# Reading the interface between a minibinder and a DUF3052 protein

A helix-borne tryptophan stands out among the loop residues that form most of this site on a bacterial DUF3052 domain-containing protein. The binder is a helical miniprotein of 72 residues.

Target sequence: MASGYSNTPLVQKLGIREGFIIAIVDAPRDNPAALGRLPKGVAVLERLEGPLDLIHFFSREKRSLEVAVPRLKWALETDGLLGVSWPKRSSKIESDLDGNVVREIGLKQDLVDVKVCVVDETWSALKFVFRFHSASHYLPGPSDG

Starting binder: MSEIERLQREIFALTAAILGLYEIIDALEEKRERGEFSEEDDRRLQEAKAENQRDRATRRAARIRLKALLAQ

Co-folded model of the target and the binder:
């Protein structure tokens, strides 16, 4: 079934610009991305092989998100954007995530939330950036100075 | 200076340039929406976009090289 969700406002809310290389991860099958028309030159990759300008990651589970964040950060460009989506309470999808939990996970891993977005009637999102634009954030862990 | 350090510094400098170009692009696009958008403004906008695209490509290559060196 082709996606019925085409939403230019989400593309704007996420900050997707011309020429971006992006990935959408674990999106629901009947609503892949919900991004609609993309700016000129945008490439959507199926794998987290960076560097990526933006990743939009869908999650229902706190542990899954916590484990994923380091890998997502590694795949992002220095000024890369991370969108994290979780199910709204009204969606009836079982989840231990809400906006506060997602925000806390990002903040603990040197990300800063800059915007709450509505994806559709089922999913909410938080948009994160790196706390500082530093060469060190593309190196996993504290092993290199 | 090591190749790793050189790449890290290059990526940092390119990131600053890229972000600065986005500021210029956003300002010119705002001017277009307010009116009085000259042919010179349009040329400046296209030049900024082209430079931004080139800098992003250069940074991508540097980031890929850096990752390869760190994996050795």
């Amino acid at each position: 079934m082709a996606s019925g969700y085409s939403n230019t406002p989400l593309v704007q809310k996420l900050g997707i610009r011309e020429g971006f290389i992006i990935a959408i991860v674990d999106a629901p099958r009947d609503n892949p991305a919900a991004l609609g028309r993309l700016p000129k030159g945008v490439a959507v990759l199926e794998r987290l092989e960076g560097p990526l300008d933006l990743i939009h990651f869908f999650s229902r589970e706190k542990r899954s998100l916590e484990v994923a964040v380091p890998r997502l950060k590694w795949a992002l460009e220095t000024d890369g954007l991370l969108g994290v989506s979780w199910p709204k309470r009204s969606s009836k999808i079982e989840s231990d995530l809400d906006g506060n939990v997602v925000r806390e996970i990002g903040l603990k891993q040197d990300l800063v939330d800059v915007k709450v977005c509505v994806v559709d009637e089922t999913w909410s999102a938080l948009k994160f950036v790196f706390r500082f634009h530093s060469a060190s954030h593309y190196l996993p862990g504290p092993s290199d100075g | 200076m090591s190749e790793i350090e050189r790449l890290q510094r290059e990526i940092f400098a390119l990131t600053a340039a890229i972000l600065g170009l986005y500021e210029i692009i956003d300002a010119l696009e705002e001017k277009r929406e307010r009116g009085e958008f000259s042919e010179e403004d349009d040329r400046r906008l296209q030049e900024a976009k082209a430079e931004n695209q080139r800098d992003r490509a250069t940074r991508r290559a540097a980031r890929i090289r850096l990752k390869a060196l760190l994996a050795q």

Every structure and binding outcome here is predicted by a model, not measured. Each variant is made from and compared with the baseline, meaning the best design so far.

## The central charged patch

Binder Arg59, on helix 2, forms salt bridges with target Glu77 and Asp79. What does R59M do?

Result: Computed binding goes down sharply, and no reliable pose emerges. Methionine is long but uncharged, so losing the salt bridges is the likely cause.

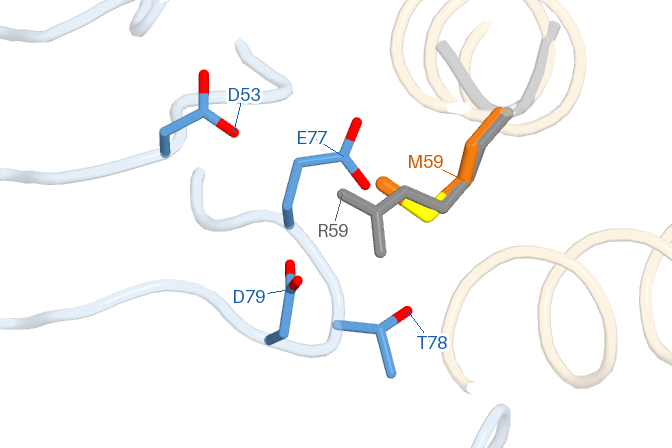
R59M overlaid on the baseline pose near target Glu77 and Asp79, with the old side chain gray, the new one orange and target residues blue. The close-ups each come from a single predicted structure, whose polar contacts are dashed; only those that persist from model to model count as bonds in the text.

Next door, binder Arg60 rests on target Ile21 and Pro51 and hydrogen-bonds to the Pro51 backbone. How does R59Y+R60H fare?

Result: There is a large drop in computed binding, with no dependable placement. Both rings probably suit this acidic region less than arginine, though their effects cannot be separated.

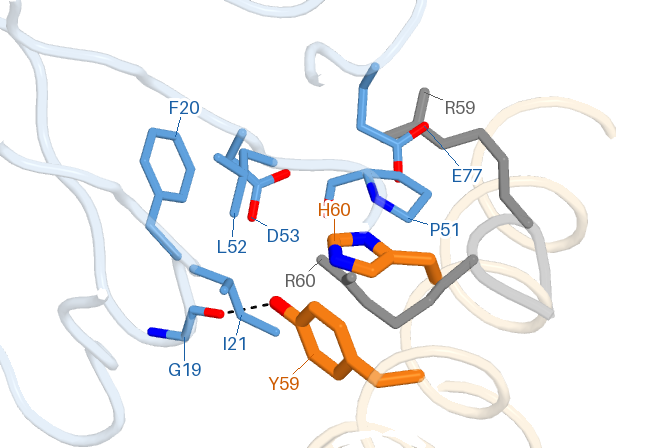
R59Y+R60H with target Ile21, Pro51, Asp53 and Glu77.

Binder Leu19, on helix 1, touches target Asp79 and His133. Binder Arg56, on helix 2, pairs with target Asp53, lies against Phe20 and hydrogen-bonds to the Gly19 backbone. What follows from L19I+R56Y?

Result: Computed binding falls steeply and the pose is uncertain. Losing arginine's polar contacts seems likelier to matter than exchanging leucine for its isomer, but neither replacement is tested alone.

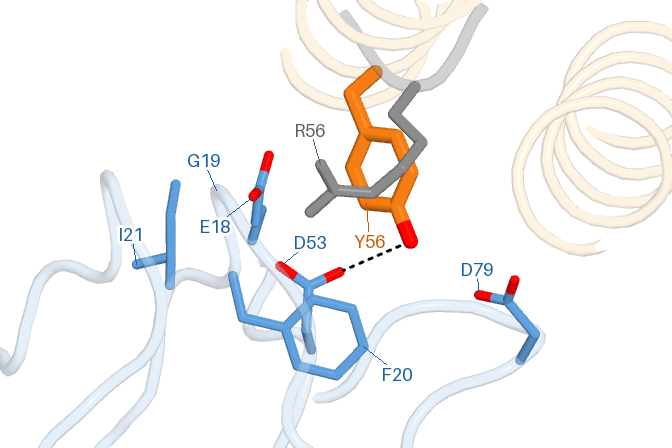
R56Y beside target Gly19, Phe20 and Asp53.

## The flanks and the aromatic patch

Binder Thr15, on helix 1, grazes target Thr78 and Asp79, while binder Leu66, on helix 2, has no consistent partner. Does T15K+L66R matter?

Result: Computed binding goes far down. The new lysine only brushes target Thr78, and the arginine target Leu139. The binder shifts, and its Lys67 loses a hydrogen bond to the target's Trp74 backbone. Neither added charge finds a salt bridge, which may contribute.

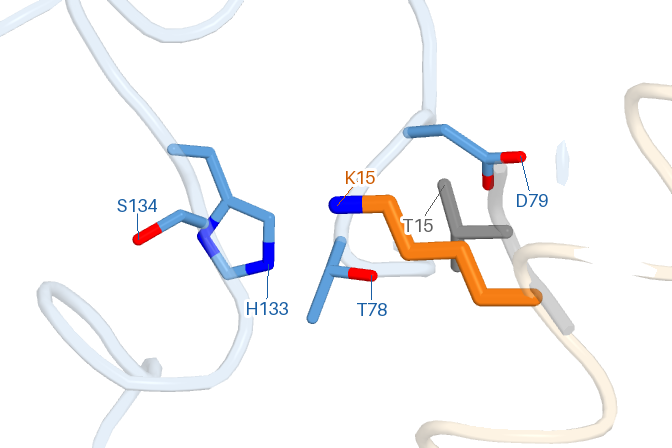
T15K near target Thr78, Asp79, His133 and Ser134.

Binder Lys67, late in helix 2, leans on target Trp74 besides bonding to its backbone. Binder Ile18, on helix 1, scarcely reaches target Asp79. What about I18V+K67H?

Result: Computed binding goes up, and this variant becomes the baseline. His67 hydrogen-bonds to target Trp74 and nestles against both it and Tyr138. Binder Arg63 gains a hydrogen bond to target Tyr138, and binder Ile11 meets target Ala135. Val18 stays marginal, so a ring fitting among aromatics is a plausible explanation, although histidine's share is not isolated.

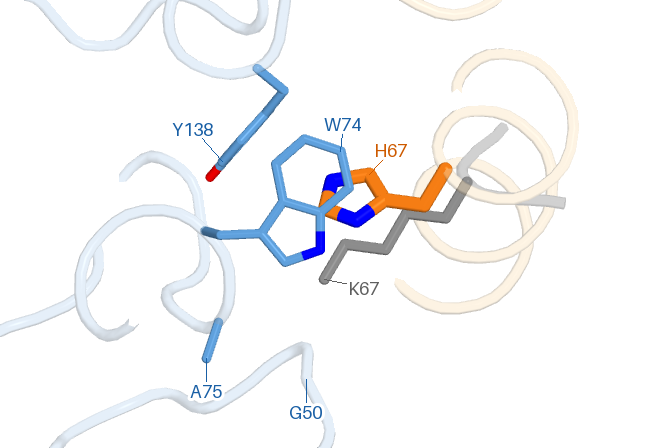
K67H with target Trp74 and Tyr138.

Binder Tyr22, on helix 1, lies against target Arg17. Which way does Y22R move the prediction?

Result: Computed binding goes down. Arg22 gains a salt bridge to target Asp79 but remains against Arg17, where repulsion between like charges may outweigh that gain. Binder Leu70 also loses touch with target Leu139.

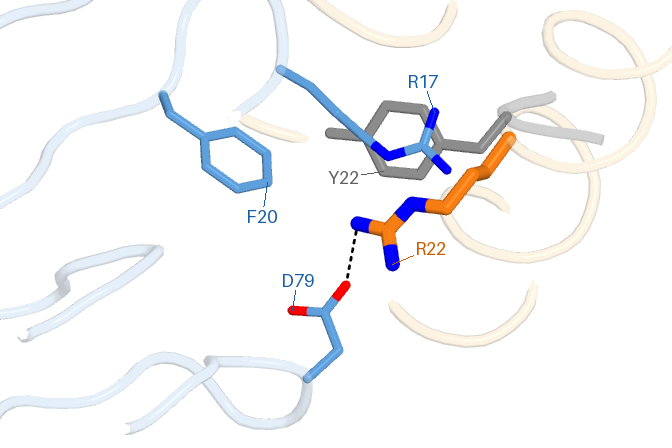
Y22R among target Arg17, Phe20 and Asp79.

Near the end of helix 2, binder Leu70 contacts target Trp74, Tyr138 and Leu139. What comes of L70F?

Result: Computed binding holds about level, and leucine stays. Phe70 keeps target Trp74 and Leu139, but neither it nor binder His67 packs against Tyr138. The ring appears to fit without adding useful contact.

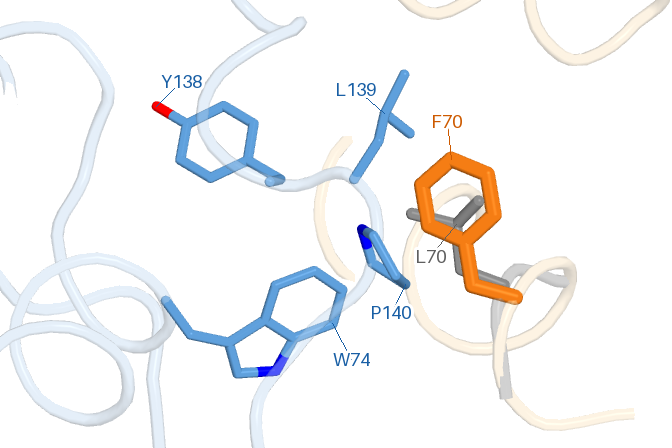
L70F beside target Trp74, Tyr138, Leu139 and Pro140.

## Around target Asp79

Binder Arg59 still bridges target Glu77 and Asp79. How does the polar replacement R59N compare?

Result: A steep fall in computed binding leaves no trustworthy pose. Asparagine is short and, like methionine, neutral, suggesting that polarity cannot substitute for a far-reaching positive charge.

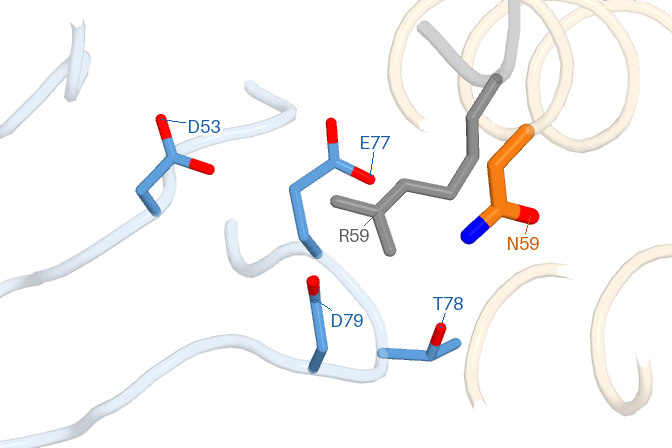
R59N near target Asp53, Glu77, Thr78 and Asp79.

Binder Leu19 sits against target Asp79 and His133. What is the effect of L19Q?

Result: Little changes in computed binding, and the baseline stands. Gln19 trades leucine's packing for a hydrogen bond to target Asp79. Binder Leu66 gains target Tyr138 while binder Leu70 loses Leu139, so gains and losses may cancel.

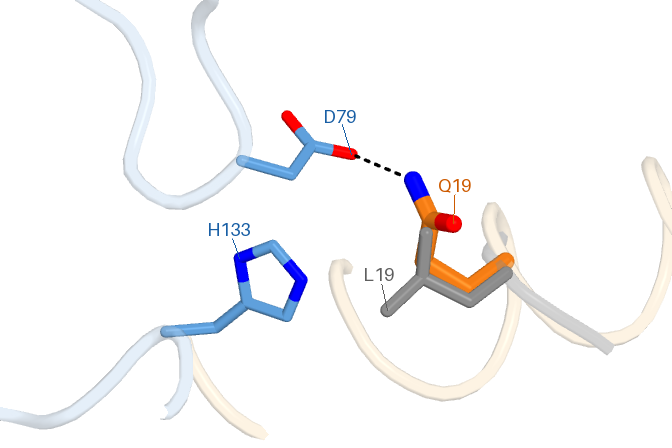
L19Q with target Asp79 and His133.

And if that same leucine, touching target Asp79 and His133, becomes aromatic in L19Y?

Result: This time computed binding goes down. Tyr19 keeps only Asp79. Binder Gln8 and Ile11 lose target Ala135, and binder Arg63 exchanges a hydrogen bond to the target's Trp74 backbone for one to Thr78. The extra bulk may disturb how the helices sit.

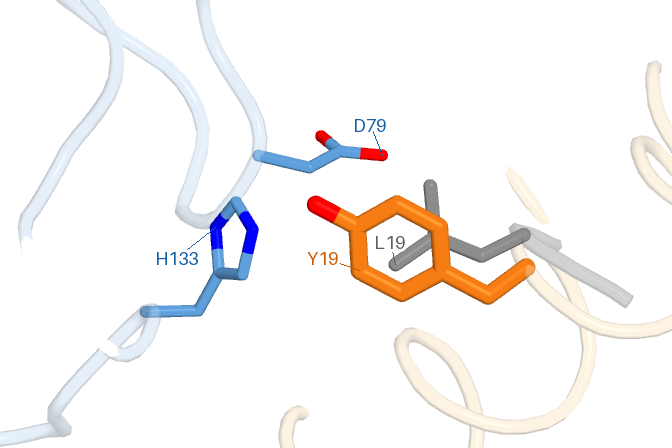
L19Y with target Asp79 and His133.

## Around target Pro51 and Trp74

Binder Arg60 contacts target Ile21 and Pro51, while binder His67 contacts target Trp74 and Tyr138. What happens with R60L+H67Q?

Result: Computed binding drops a long way. Leu60 retains only packing with Pro51, and Gln67 hardly reaches Trp74. Although binder Phe12 takes over target Ala135 from Ile11, binder Arg63 loses its bonds to the target backbone at Trp74 and Leu76. Weaker contact at either replaced position could be responsible.

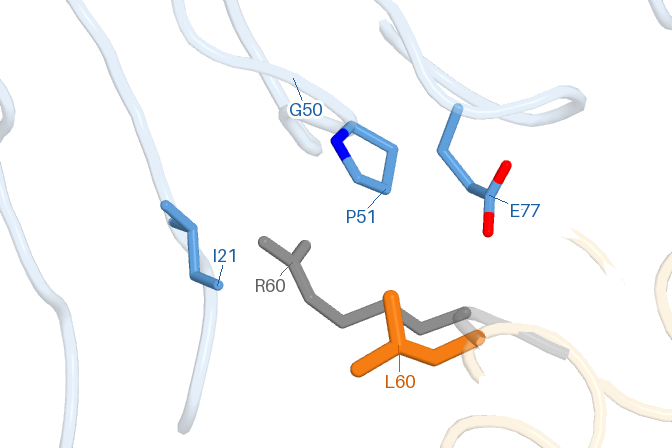
R60L near target Ile21, Pro51 and Glu77.

Binder Arg6, on helix 1, makes no lasting target contact, whereas binder His67 hydrogen-bonds to target Trp74 and touches Tyr138. Where does R6I+H67Y land?

Result: Computed binding is roughly unchanged, and neither replacement is kept. Ile6 remains without a partner. Tyr67 lies against Trp74 and bonds to its backbone, suggesting that another polar ring can serve here.

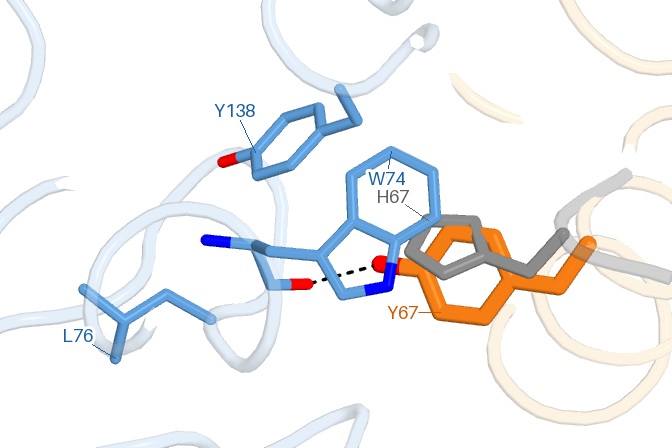
H67Y with target Trp74, Leu76 and Tyr138.

## From target Arg17 across the site

Binder Asp26, on helix 1, pairs with target Arg17, and binder Arg59 with target Glu77 and Asp79. What does D26S+R59E bring?

Result: Computed binding plunges, and the binder cannot be placed reliably. Glutamate would face acidic residues, making repulsion likely, and removing the Asp26 salt bridge may add to the cost.

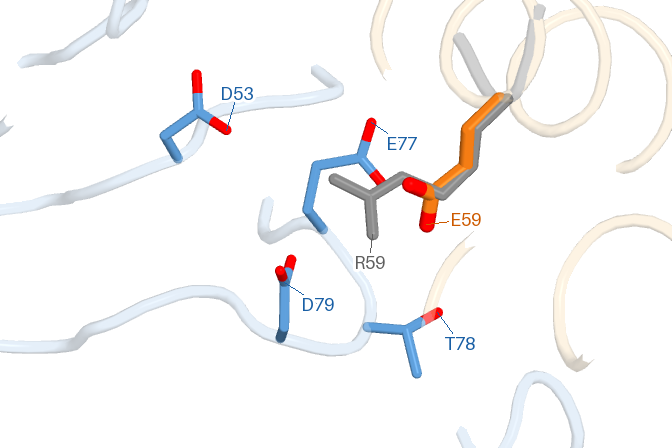
R59E overlaid on the baseline pose near target Asp53, Glu77 and Asp79.

Binder Tyr22 rests on target Arg17, and binder Arg60 on target Ile21 and Pro51. How does Y22A+R60Q turn out?

Result: Computed binding is much lower, with no convincing pose. Alanine lacks the ring and glutamine the charge, and either loss could contribute.

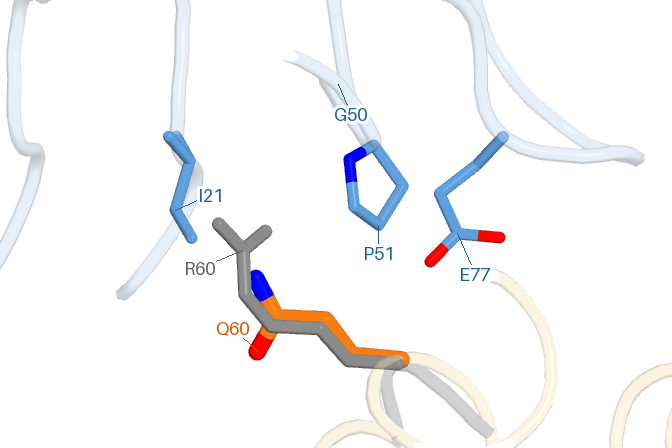
R60Q overlaid on the baseline pose near target Ile21, Pro51 and Glu77.

Binder Arg60 also bonds to the target's Pro51 backbone, and binder Leu70 touches target Trp74, Tyr138 and Leu139. What should be expected of R60A+L70W?

Result: Computed binding stays about the same, so the baseline is retained. Ala60 still touches Pro51, and Trp70 meets target Trp74 and Pro140. Arginine at 60 is therefore dispensable in this pairing, though tryptophan may be compensating.

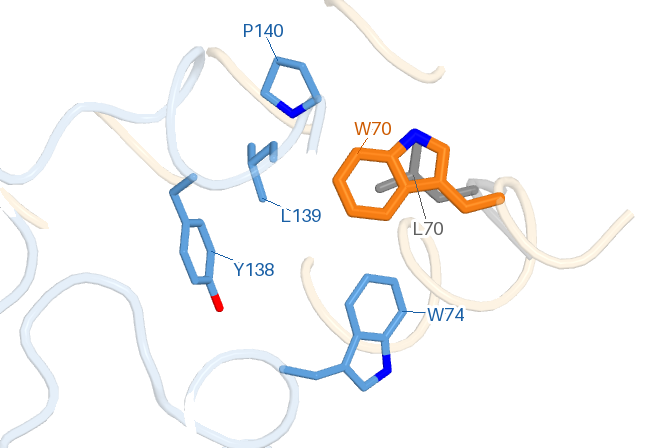
L70W beside target Trp74, Tyr138, Leu139 and Pro140.

Binder Tyr22 and Asp26 both engage target Arg17, by packing and by charge respectively. What does Y22M+D26E do?

Result: It sends computed binding far down. Both new side chains only skim Arg17, which pairs with binder Glu29 instead. Binder Arg56 loses its bond to the target's Gly19 backbone, and binder His67 its packing with target Tyr138. Shape and reach seem to matter even when charge is preserved.

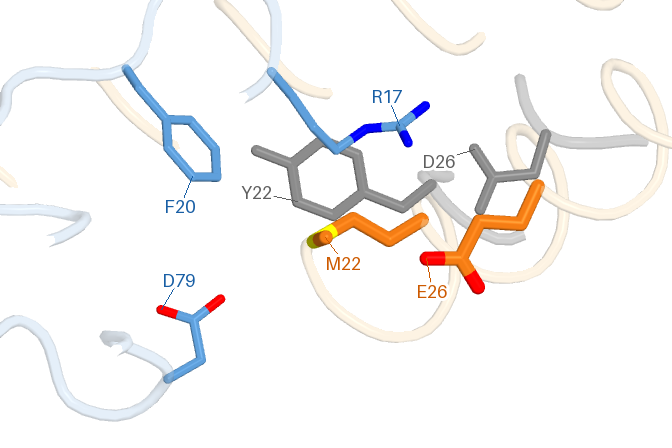
Y22M+D26E with target Arg17, Phe20 and Asp79.

## Around target Glu77

Binder Arg63, on helix 2, touches target Pro51, forms a salt bridge with Glu77, and hydrogen-bonds to Tyr138 and the backbones of Trp74 and Leu76. How does R63H fare?

Result: Computed binding rises, making this the new baseline. His63 fits against target Pro51, Glu77 and Tyr138, hydrogen-bonding to Glu77 and Tyr138. Binder Gln8 gains a bond to the Tyr138 backbone, binder Leu66 packs against that tyrosine, and binder Phe12 meets target Ser134. The compact ring may let neighboring residues settle closer.

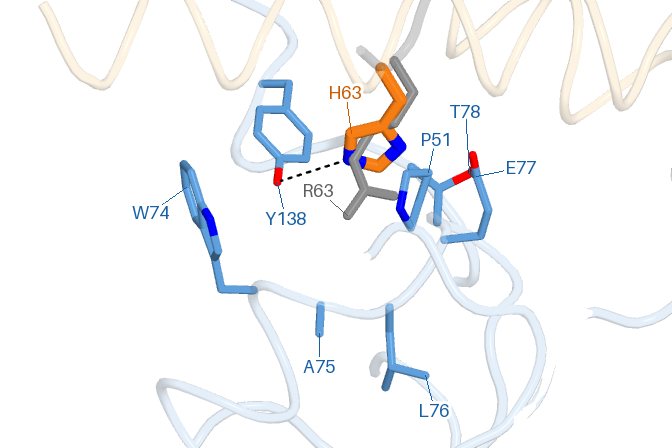
R63H among target Pro51, Trp74, Glu77 and Tyr138.

Binder Arg59 pairs with target Glu77 and Asp79, and binder Arg60 lies on target Ile21 and Pro51. What follows from R59K+R60K?

Result: Computed binding goes down. Lys59 keeps the salt bridges, and Lys60 even adds bridges to target Asp53 and Glu77, so local contacts do not readily explain it. Binder Gln8 and His67 lose hydrogen bonds to target Tyr138, and binder Leu66 its packing there, which may be the cost.

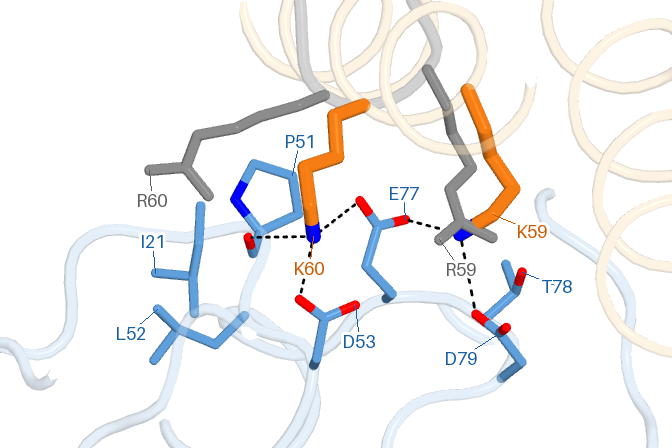
R59K+R60K with target Pro51, Asp53, Glu77 and Asp79.

## The whole interface

The best design carries I18V+R63H+K67H, and its computed binding is higher than that of the start.

Final binder: MSEIERLQREIFALTAAVLGLYEIIDALEEKRERGEFSEEDDRRLQEAKAENQRDRATRRAAHIRLHALLAQ

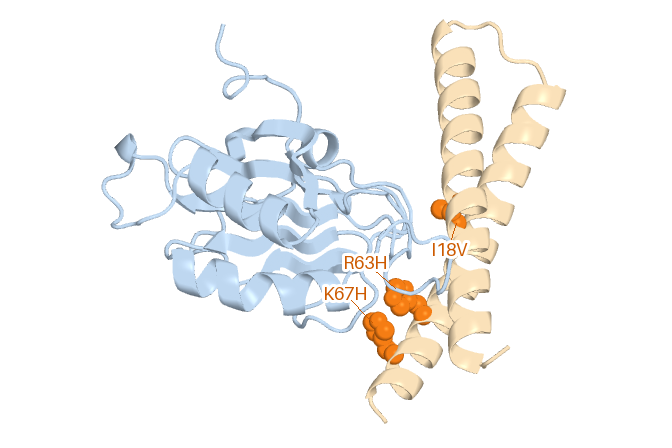
The final complex, with the target pale blue, the binder pale orange and the side chains changed by I18V+R63H+K67H as orange spheres.

The predictions favor a long, positive side chain at binder position 59, preferably arginine, facing target Glu77 and Asp79. Every variant that removes this charge loses a reliable pose. They also favor keeping binder Arg56 opposite target Asp53, and binder Tyr22 and Asp26 against target Arg17, although the evidence at 56 and 26 comes only from paired replacements.

Near target Trp74 and Tyr138, the predictions favor rings that can hydrogen-bond: histidine at binder position 63 and, less certainly, histidine or tyrosine at 67. Binder position 70 accepts large hydrophobic residues, 19 accepts leucine or glutamine, and 60 tolerates alanine at least alongside Trp70. On the binder, the choices to avoid are a neutral or acidic residue at 59, arginine at 22, tyrosine at 19, and positive charges added together at 15 and 66.